Designing a nanobody against a streptococcal surface anchored protein

The surface this nanobody is modelled to cover is a helical patch on a surface anchored protein from Streptococcus. It is rich in lysines, interspersed with polar and hydrophobic side chains.

Target sequence, possibly one domain of the protein: MSLQIKLKKLAKELSKLLKDSNLETVDKDVLENSQKELQKAVLFLADEKGSEHTEAEVIDNLKEVIAKLKANA

Starting nanobody sequence: EVKLVESGGGLVQPGGSLRLSCAASGFTFSDYDMGWYRQTPGKQRDLVADIATVDIKAYGDSVKGRFTISRDNTKNTVYLQMNSLKPEDTAVYYCAALDSDTDEVEYWGQGTQVTVSS

Predicted complex (target, then binder):
Amino acid sequence: MSLQIKLKKLAKELSKLLKDSNLETVDKDVLENSQKELQKAVLFLADEKGSEHTEAEVIDNLKEVIAKLKANA
Amino acid sequence: EVKLVESGGGLVQPGGSLRLSCAASGFTFSDYDMGWYRQTPGKQRDLVADIATVDIKAYGDSVKGRFTISRDNTKNTVYLQMNSLKPEDTAVYYCAALDSDTDEVEYWGQGTQVTVSS
């Protein structure tokens, strides 16, 4: 459960960051990749089948895009 | 007064299905994450599933693929569809309202018994 709980918390954090008004200063490819990674995480959490990615990989990708958003905001 | 009222529990044979409902009142439902927990004798309440105020869901490993959580903010109701039930799913199931920021349970329902037995 701890990895799925961590994945959920990261997905919620990323969703909140993408709603904040300071996105005008963020590189557009960073924004696009962040939206992609959020969508992957949401689908992974909702869909228990057939992900080509491990739960750990999805977590690592979310951490990376969150870090990039915070650095560009 | 905050109220979380579970329904839909009962006795079912292995492989069967049940749908649990939780009607909420006394708080702003759409502001809360909602969850289902279950408890067997001698153990702590375990997370079965939760659903955030946005459509972000999480499931316990033992129920992933068999259970589906959903919510209807217009009816202030959260649901748990339980398929392919096993004897080890036997427990009291509790509806919970969680603080969206801390993920801590603020309100508990009274519980509904689910028994899976041949």
């Amino acid at each position: 459960m701890s990895l799925q709980i961590k994945l959920k918390k990261l997905a919620k954090e990323l969703s909140k960051l993408l709603k904040d008004s300071n996105l005008e200063t963020v590189d557009k490819d960073v924004l696009e990749n962040s939206q992609k990674e959020l969508q992957k995480a949401v689908l992974f959490l909702a869909d228990e089948k057939g992900s080509e990615h491990t739960e750990a990989e999805v977590i690592d990708n979310l951490k990376e895009v969150i870090a990039k958003l915070k650095a560009n905001a | 007064e905050v109220k979380l009222v579970e329904s839909g529990g009962g006795l079912v044979q292995p492989g069967g299905s049940l749908r649990l409902s939780c009607a909420a009142s006394g708080f702003t439902f759409s502001d809360y994450d909602m969850g289902w927990y279950r408890q067997t004798p001698g153990k702590q309440r375990d997370l079965v599933a939760d659903i955030a105020t946005v459509d972000i869901k999480a499931y316990g490993d033992s129920v992933k693929g068999r259970f589906t959580i959903s919510r209807d903010n217009t009816k202030n109701t959260v649901y748990l569809q339980m398929n392919s039930l096993k004897p080890e799913d036997t427990a009291v199931y509790y509806c919970a309202a969680l603080d969206s920021d801390t993920d801590e349970v603020e309100y508990w329902g009274q519980g509904t018994q689910v028994t899976v037995s041949s």

Every structure and binding verdict here comes from computation, with no experiment behind it. Numbering runs sequentially along each chain rather than following an antibody scheme, and residues belong to the binder unless identified as the target's. CDR1, CDR2 and CDR3 are the nanobody's variable loops. Each design is compared with the template, meaning the best design so far. Initially this is the starting nanobody, which has no reliable placement on the target.

1. Val54Thr and Lys57Ile change CDR2, while Ser100Thr and Thr102Gly change CDR3. None of the old residues has known contacts. What are these substitutions likely to do to binding? Prediction: Likely diminish it. The variant has no dependable pose either, so no contact explains the decline, and the template stays.

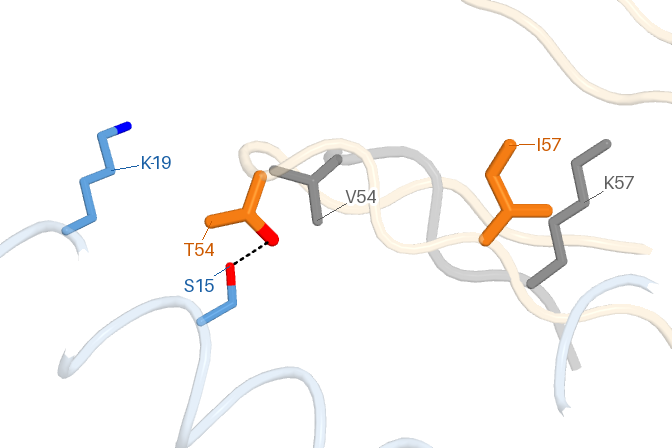
Val54Thr and Lys57Ile near target Ser15 and Lys19, with old side chains gray, new ones orange and target residues blue. Here and below, any dashes link polar atoms that lie close in one sampled model; some don't hold up in repeat predictions, and the text doesn't count them.

2. Asp50Arg turns a negative charge in CDR2, with no known partner, into a positive one. Does this variant lose affinity for the target? Prediction: Yes, affinity is expected to fall, and Asp50 is kept. The pose remains uncertain, but an arginine is plausibly less welcome than an aspartate near so many target lysines.

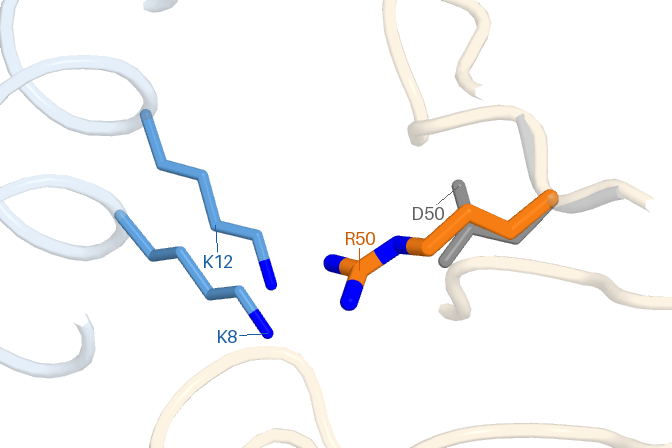
Asp50Arg near target Lys8 and Lys12, with the old binder laid onto the new pose.

3. Val54Thr and Lys57Ala in CDR2 join Thr102Gly and Glu104Leu in CDR3, all at positions without established contacts. True or false: this variant binds less tightly than the template does. Prediction: True, it is modelled to bind less tightly and is dropped. No trustworthy pose emerges, and the loss cannot be assigned to any one substitution.

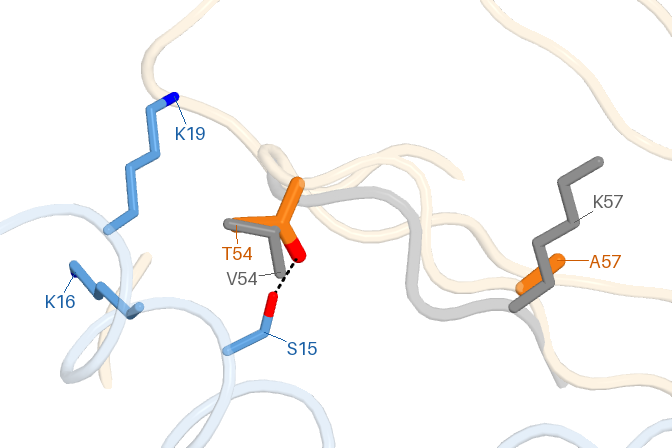
Val54Thr and Lys57Ala near target Ser15, Lys16 and Lys19, with the old binder laid onto the new pose.

4. Asp33Tyr puts an aromatic ring in place of a CDR1 acid whose contacts are undetermined. How does this affect complex formation? Prediction: Complex formation is predicted to be disfavoured, so Asp33 stays. Giving up a negative charge may weaken attraction to the target's lysines, though there is no reliable pose to confirm it.

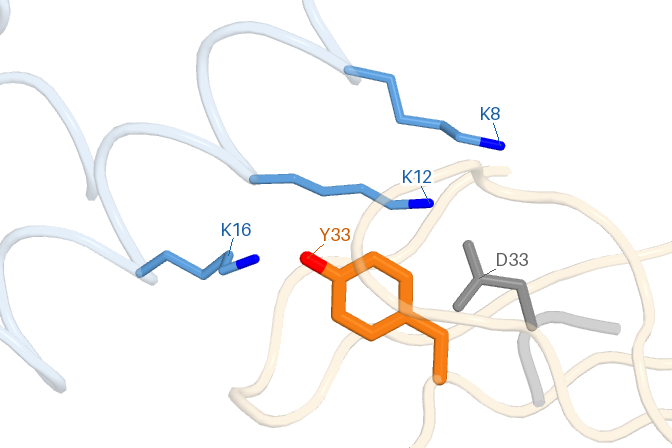
Asp33Tyr near target Lys8, Lys12 and Lys16.

5. Ala52Ser and Lys57Leu in CDR2 accompany Ser100Asp and Glu106Ile in CDR3. The old residues have no identifiable partners. What is this set likely to do to binding? Prediction: Likely very little, and the template is retained. The nanobody's placement stays unresolved, and the substitutions could be individually neutral or could cancel out.

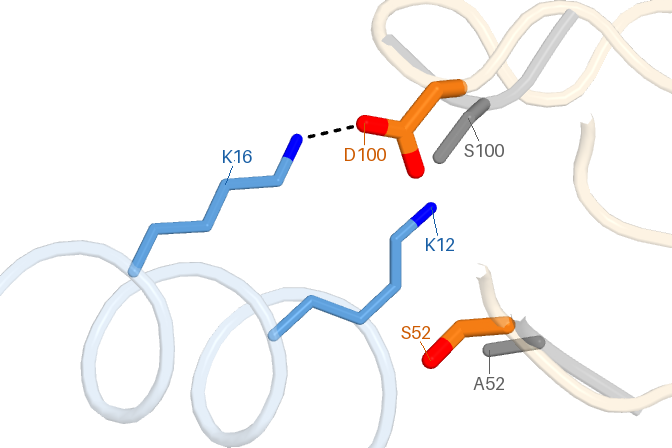
Ser100Asp and Ala52Ser near target Lys12 and Lys16.

6. Lys57Ala alone trims a long, positive CDR2 side chain, with unknown contacts, to a methyl group. Does the variant lose affinity? Prediction: No, computed affinity is roughly preserved, still without a settled pose. Removing this charge appears insufficient to help, and the substitution is not adopted.

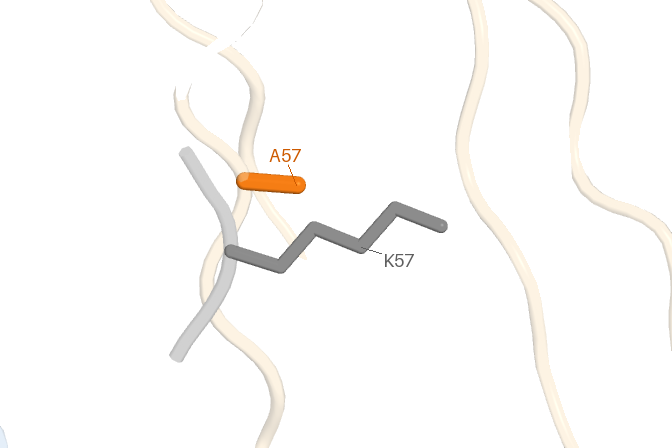
Lys57Ala, with no target residue close enough to be drawn.

7. Lys57Ile gives the same position a branched hydrophobic side chain. True or false: this variant binds less tightly than the template. Prediction: False; predicted binding is roughly equal, and Lys57 remains. The pose is again uncertain. Since lysine, alanine and isoleucine fare alike, this side chain probably matters little in this template.

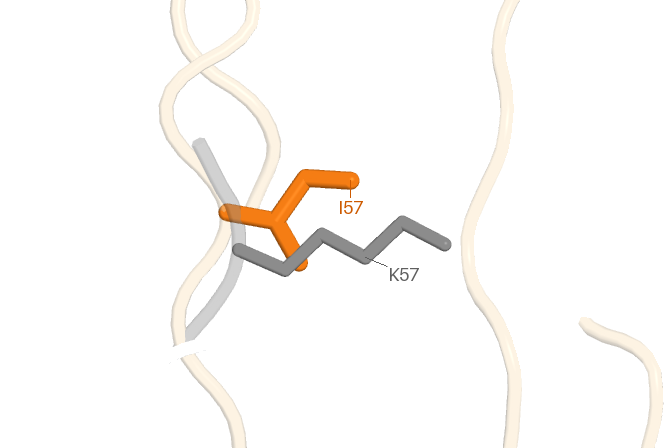
Lys57Ile, with no target residue near enough to show.

8. Asp55Thr and Tyr59His alter CDR2, and Ser100Thr and Asp103Tyr alter CDR3, where the old contacts are undetermined. What is the outcome for complex formation? Prediction: It is expected to be disfavoured, and the design is set aside. Losing acids against a basic surface is a possible cause, but with no credible pose and several simultaneous changes this is only a guess.

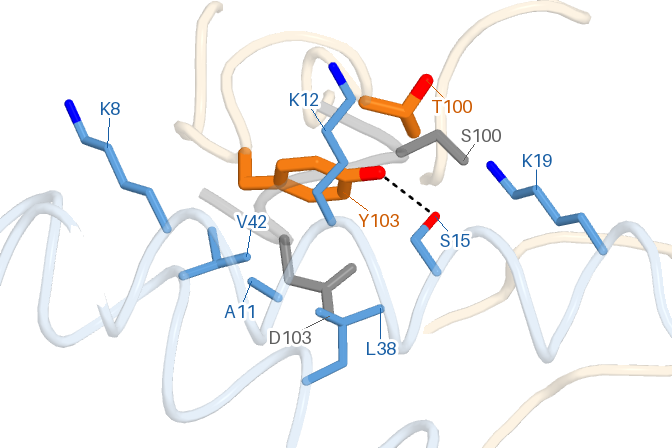
Asp103Tyr and Ser100Thr near target residues including Lys8, Lys12 and Ser15, with the old binder laid onto the new pose.

9. Ala58Val enlarges a small CDR2 side chain that has no known contacts. What is it likely to do to binding? Prediction: Likely enhance it, and this design becomes the template. The nanobody now takes a well-defined pose, with Val58 resting against target Gln4, Lys8 and Leu45. The added methyl groups probably reach the leucine and the hydrocarbon stem of the lysine better than alanine can.

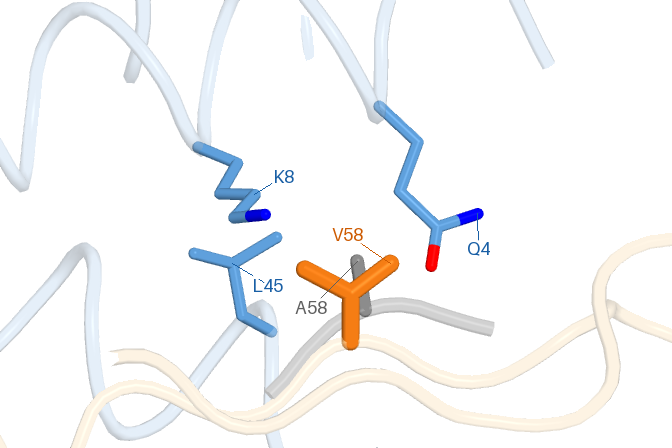
Ala58Val near target Gln4, Lys8 and Leu45.

10. Val54Leu lengthens a CDR2 residue that lies against target Ser15. Does this variant lose affinity? Prediction: Yes, modelled affinity drops, so Val54 stays. The pose also becomes unreliable. Leucine may be too long, or branched in the wrong place, for the space that valine occupies.

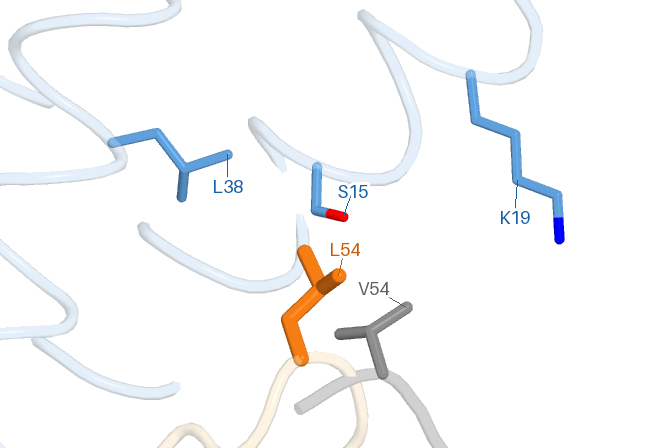
Val54Leu near target Ser15, Lys19 and Leu38.

11. Asp103Thr replaces a CDR3 acid that forms salt bridges with target Lys8 and Lys12 and leans on target Lys9. True or false: the variant binds less tightly than the template. Prediction: True, weaker binding is expected, and Asp103 is kept. The variant cannot be placed with confidence. Neutral threonine cannot form salt bridges, which suggests that these charge pairs help hold the nanobody in position.

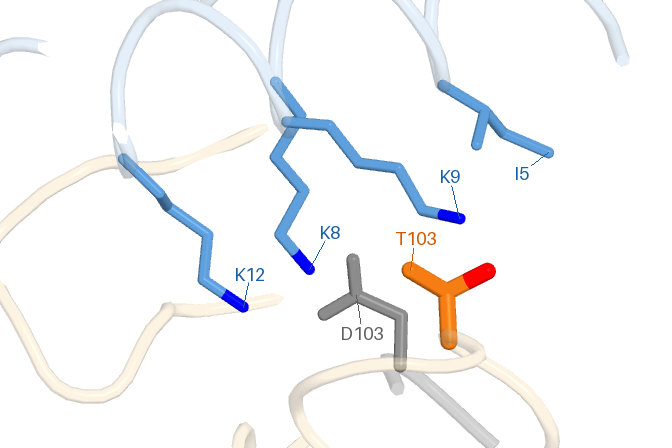
Asp103Thr near target Ile5, Lys8, Lys9 and Lys12.

12. Ser100Tyr adds a large ring at a CDR3 position that makes a backbone hydrogen bond to target Lys12. How does complex formation respond? Prediction: It is predicted to be essentially unaffected, leaving the template as it is. Tyr100 keeps that bond, lies against target Lys12 and hydrogen-bonds to that residue's backbone. These extra contacts bring no evident benefit.

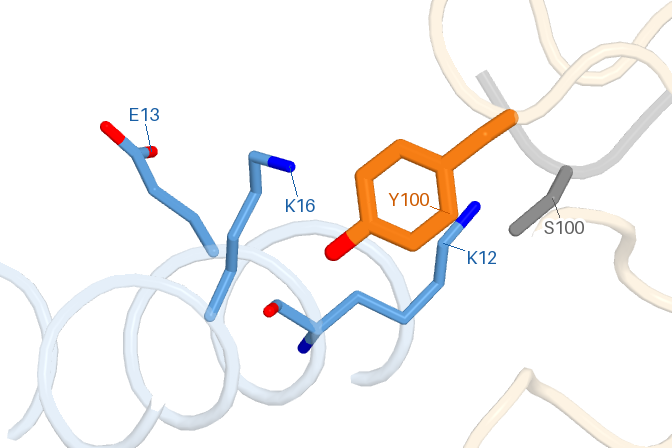
Ser100Tyr near target Lys12, Glu13 and Lys16.

13. Asp55Thr, Tyr59Phe, Ser100Glu and Thr102Val come together. In CDR2, Asp55 grazes target Val42, and Tyr59 skims target Gln4, Leu45 and Ala46. In CDR3, Ser100 has its backbone bond to target Lys12, and Thr102 just reaches target Lys9. What is the likely effect on binding? Prediction: Likely next to none, and the set is not adopted. Thr55 settles against target Val42, Phe59 brushes target Gln4, Glu100 only grazes target Lys9 and Lys12, and Val102 has no lasting contact. Elsewhere, Asp33 gains packing against target Lys12, and framework Lys64 moves from target Asp47 to Glu48. Val58 leaves target Leu45, however, and Asp103 loses its bridge to target Lys8, so gains and losses may balance.

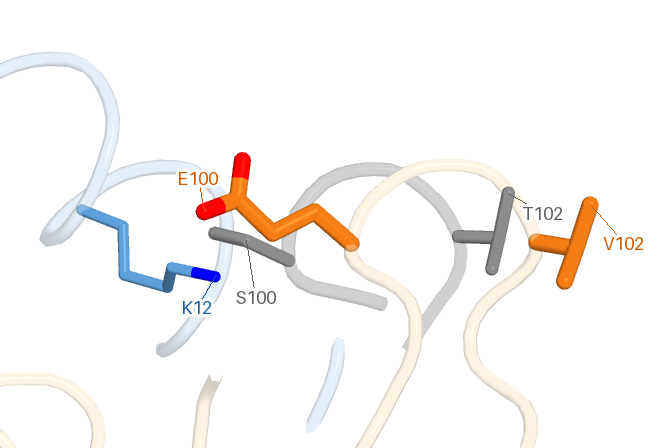
Ser100Glu and Thr102Val near target Lys12, with the old binder laid onto the new pose.

14. Ile56Asp puts an acid in place of a CDR2 side chain that nestles against target Ala11 and Lys12. Does the variant lose affinity? Prediction: Yes, a large loss is predicted, and Ile56 stays. No dependable pose remains. This spot probably needs nonpolar packing, and shielding a carboxylate from water can be costly even with lysines nearby.

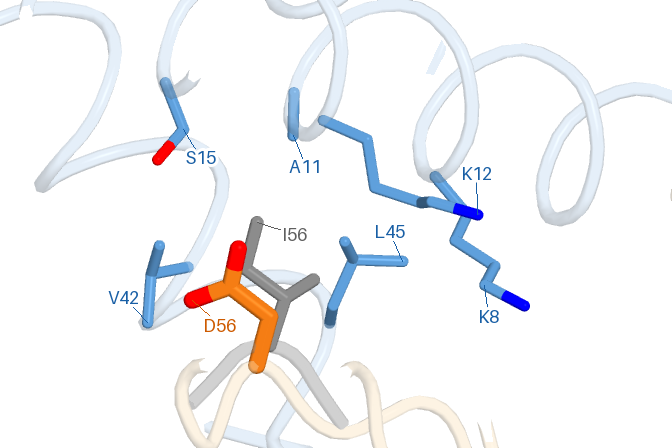
Ile56Asp near target residues including Ala11, Lys12 and Leu45, with the variant laid onto the template's pose.

15. Val58Asp introduces an acid where the CDR2 valine meets target Gln4, Lys8 and Leu45. True or false: this variant binds less tightly than the template. Prediction: False; computed binding is about equal, and Val58 is retained. The pose shifts, and Asp58 forms a salt bridge with target Lys8 while Asp33 and Asp50 lose theirs to it. Ile56 trades target Ala11 for Lys8 and Leu45, and Val54 picks up target Ala11. The new acid seems to redistribute interactions without a net gain.

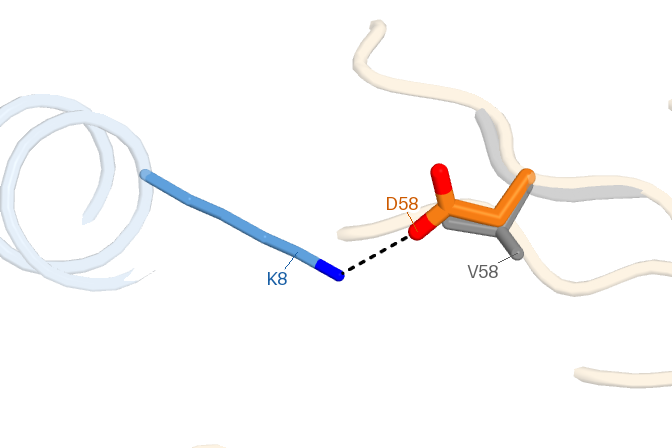
Val58Asp near target Lys8, with the old binder laid onto the new pose.

16. Val54Thr and Val58Phe in CDR2 are combined with Ser100Asp and Glu106Ile in CDR3. Val54 touches target Ser15, Val58 meets target Gln4, Lys8 and Leu45, Ser100 has a backbone bond to target Lys12, and Glu106 has no persistent partner. What happens to complex formation? Prediction: It is predicted to be strongly favoured, and all four substitutions enter the template. Thr54 hydrogen-bonds to target Ser15 and lies against both Ser15 and Lys16. Phe58 keeps valine's partners and also reaches target Ile5. Asp100 adds a backbone hydrogen bond and a salt bridge to target Lys16, while Ile106 makes no stable contact. Elsewhere, Ile56 gains target Ser15, Asp61 hydrogen-bonds to target Gln4, and Asp33 loses its bridge to target Lys8. Broader packing and better polar pairing may both contribute, but no substitution can be credited alone. All except Val58Phe also appear in earlier combinations that bring no gain, so context may matter.

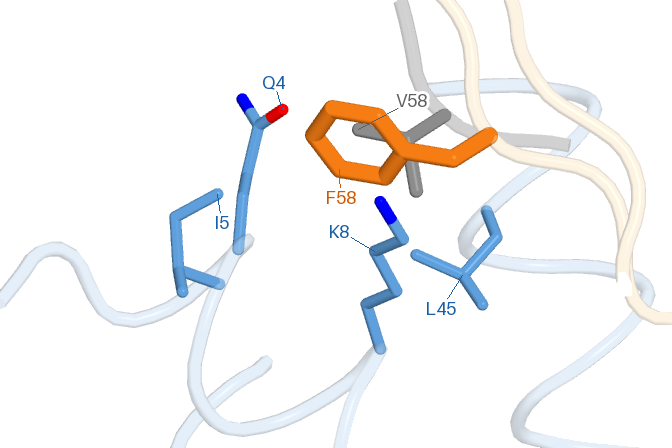
Val58Phe near target Gln4, Ile5, Lys8 and Leu45.

17. Ala52Ser adds a hydroxyl to a CDR2 residue that sits against target Lys12. What is it likely to do to binding? Prediction: Likely enhance it, and Ser52 is carried forward. It touches the same lysine, while Tyr59 loses contact with target Ala46 and Asp61 loses its bond to target Gln4. A small polar group may suit these charged surroundings, but the contacts do not explain the gain.

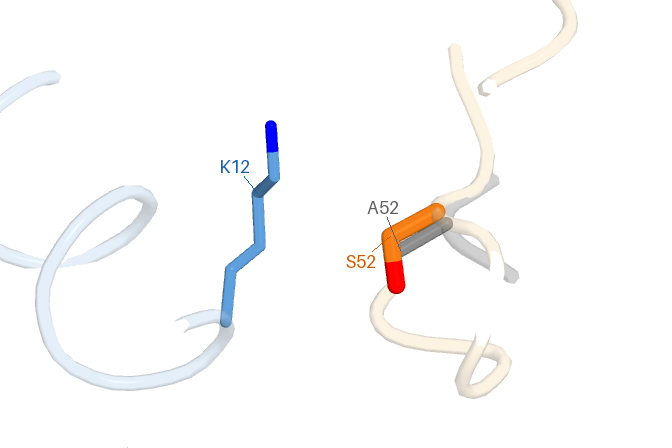
Ala52Ser near target Lys12.

18. Phe58Lys exchanges the CDR2 ring covering target Gln4, Ile5, Lys8 and Leu45 for a flexible, positive side chain. Does the variant lose affinity? Prediction: Yes, predicted affinity falls sharply, and Phe58 is kept. The nanobody no longer has a clear placement. Lost packing and repulsion from target Lys8 probably combine. Aspartate is tolerated here in design 15, so the sign of the charge seems to matter.

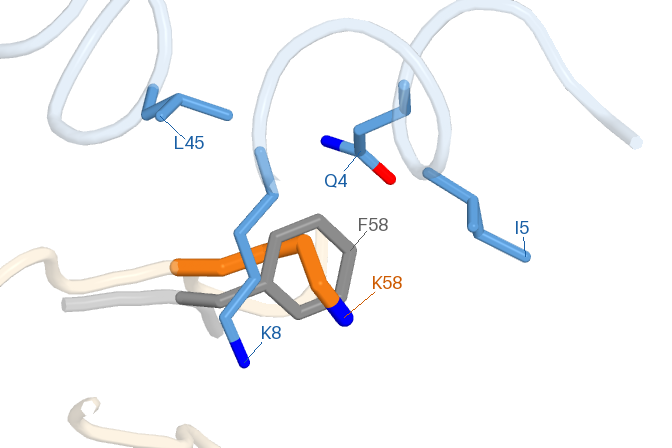
Phe58Lys near target Gln4, Ile5, Lys8 and Leu45.

19. Asp100Glu lengthens a CDR3 acid that now has salt bridges with target Lys12 and Lys16, plus a backbone hydrogen bond to the former. True or false: this variant binds less tightly than the template. Prediction: False; modelled binding is roughly equal, and Asp100 remains. Glu100 keeps the backbone bond and the bridge to target Lys16, suggesting that the lost bridge to target Lys12 is dispensable.

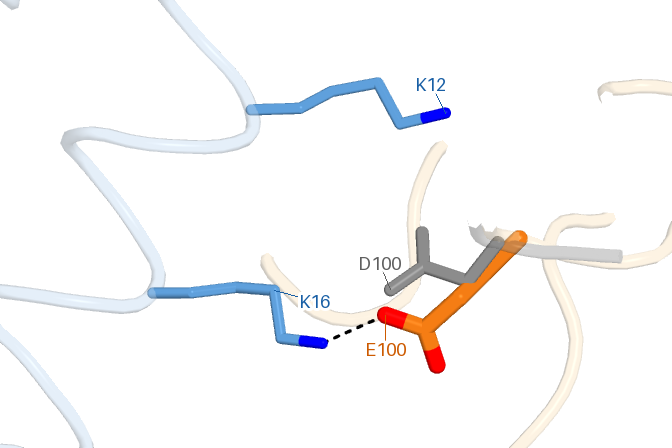
Asp100Glu near target Lys12 and Lys16.

The best design overall is design 17, which is predicted to bind far better than the starting nanobody and has a confidently modelled interface. It carries Ala52Ser, Val54Thr, Ala58Phe (by way of valine), Ser100Asp and Glu106Ile.

Final sequence: EVKLVESGGGLVQPGGSLRLSCAASGFTFSDYDMGWYRQTPGKQRDLVADISTTDIKFYGDSVKGRFTISRDNTKNTVYLQMNSLKPEDTAVYYCAALDDDTDEVIYWGQGTQVTVSS

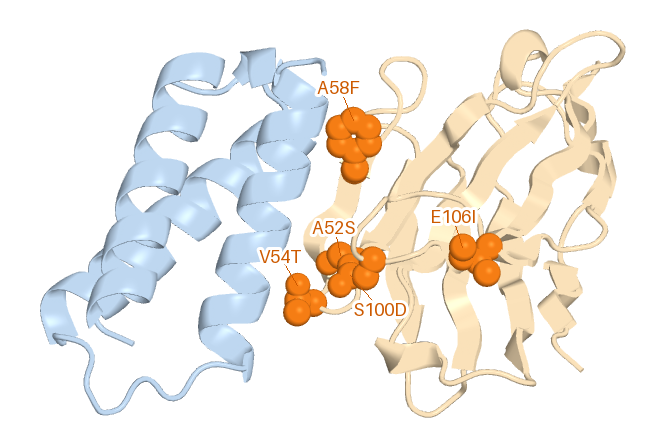
The whole final complex, with the target pale blue, the binder pale orange and side chains that differ from the start as orange spheres.

What does this target want from a binder? The predictions favour acids placed to meet its lysines. In the final model, Asp33 pairs with target Lys12, Asp50 with target Lys8, Asp100 with target Lys12 and Lys16, Asp101 with target Lys16, and Asp103 with target Lys8, Lys9 and Lys12. Position 100 is forgiving and accepts glutamate about as well as aspartate. Framework Lys64 supplies the reverse pairing, with target Glu48, and hydrogen-bonds to target Gln4.

The predictions also favour close packing by CDR2. Position 56 suits a hydrophobic side chain against target Ala11, Lys12 and Ser15. At position 58, valine improves on alanine and aspartate matches valine in a shifted pose, while the best design has phenylalanine spanning target Gln4, Ile5, Lys8 and Leu45. Small hydroxyl-bearing residues complete this face, with Ser52 beside target Lys12 and Thr54 bonded to target Ser15, though threonine's own contribution is not isolated.

The predictions argue against a positive charge at position 50 or 58, against giving up the acid at 33 or 103, and against leucine at 54. They also disfavour aspartate at 56: even on this lysine-rich surface, the value of a negative charge depends on where it sits and what it replaces.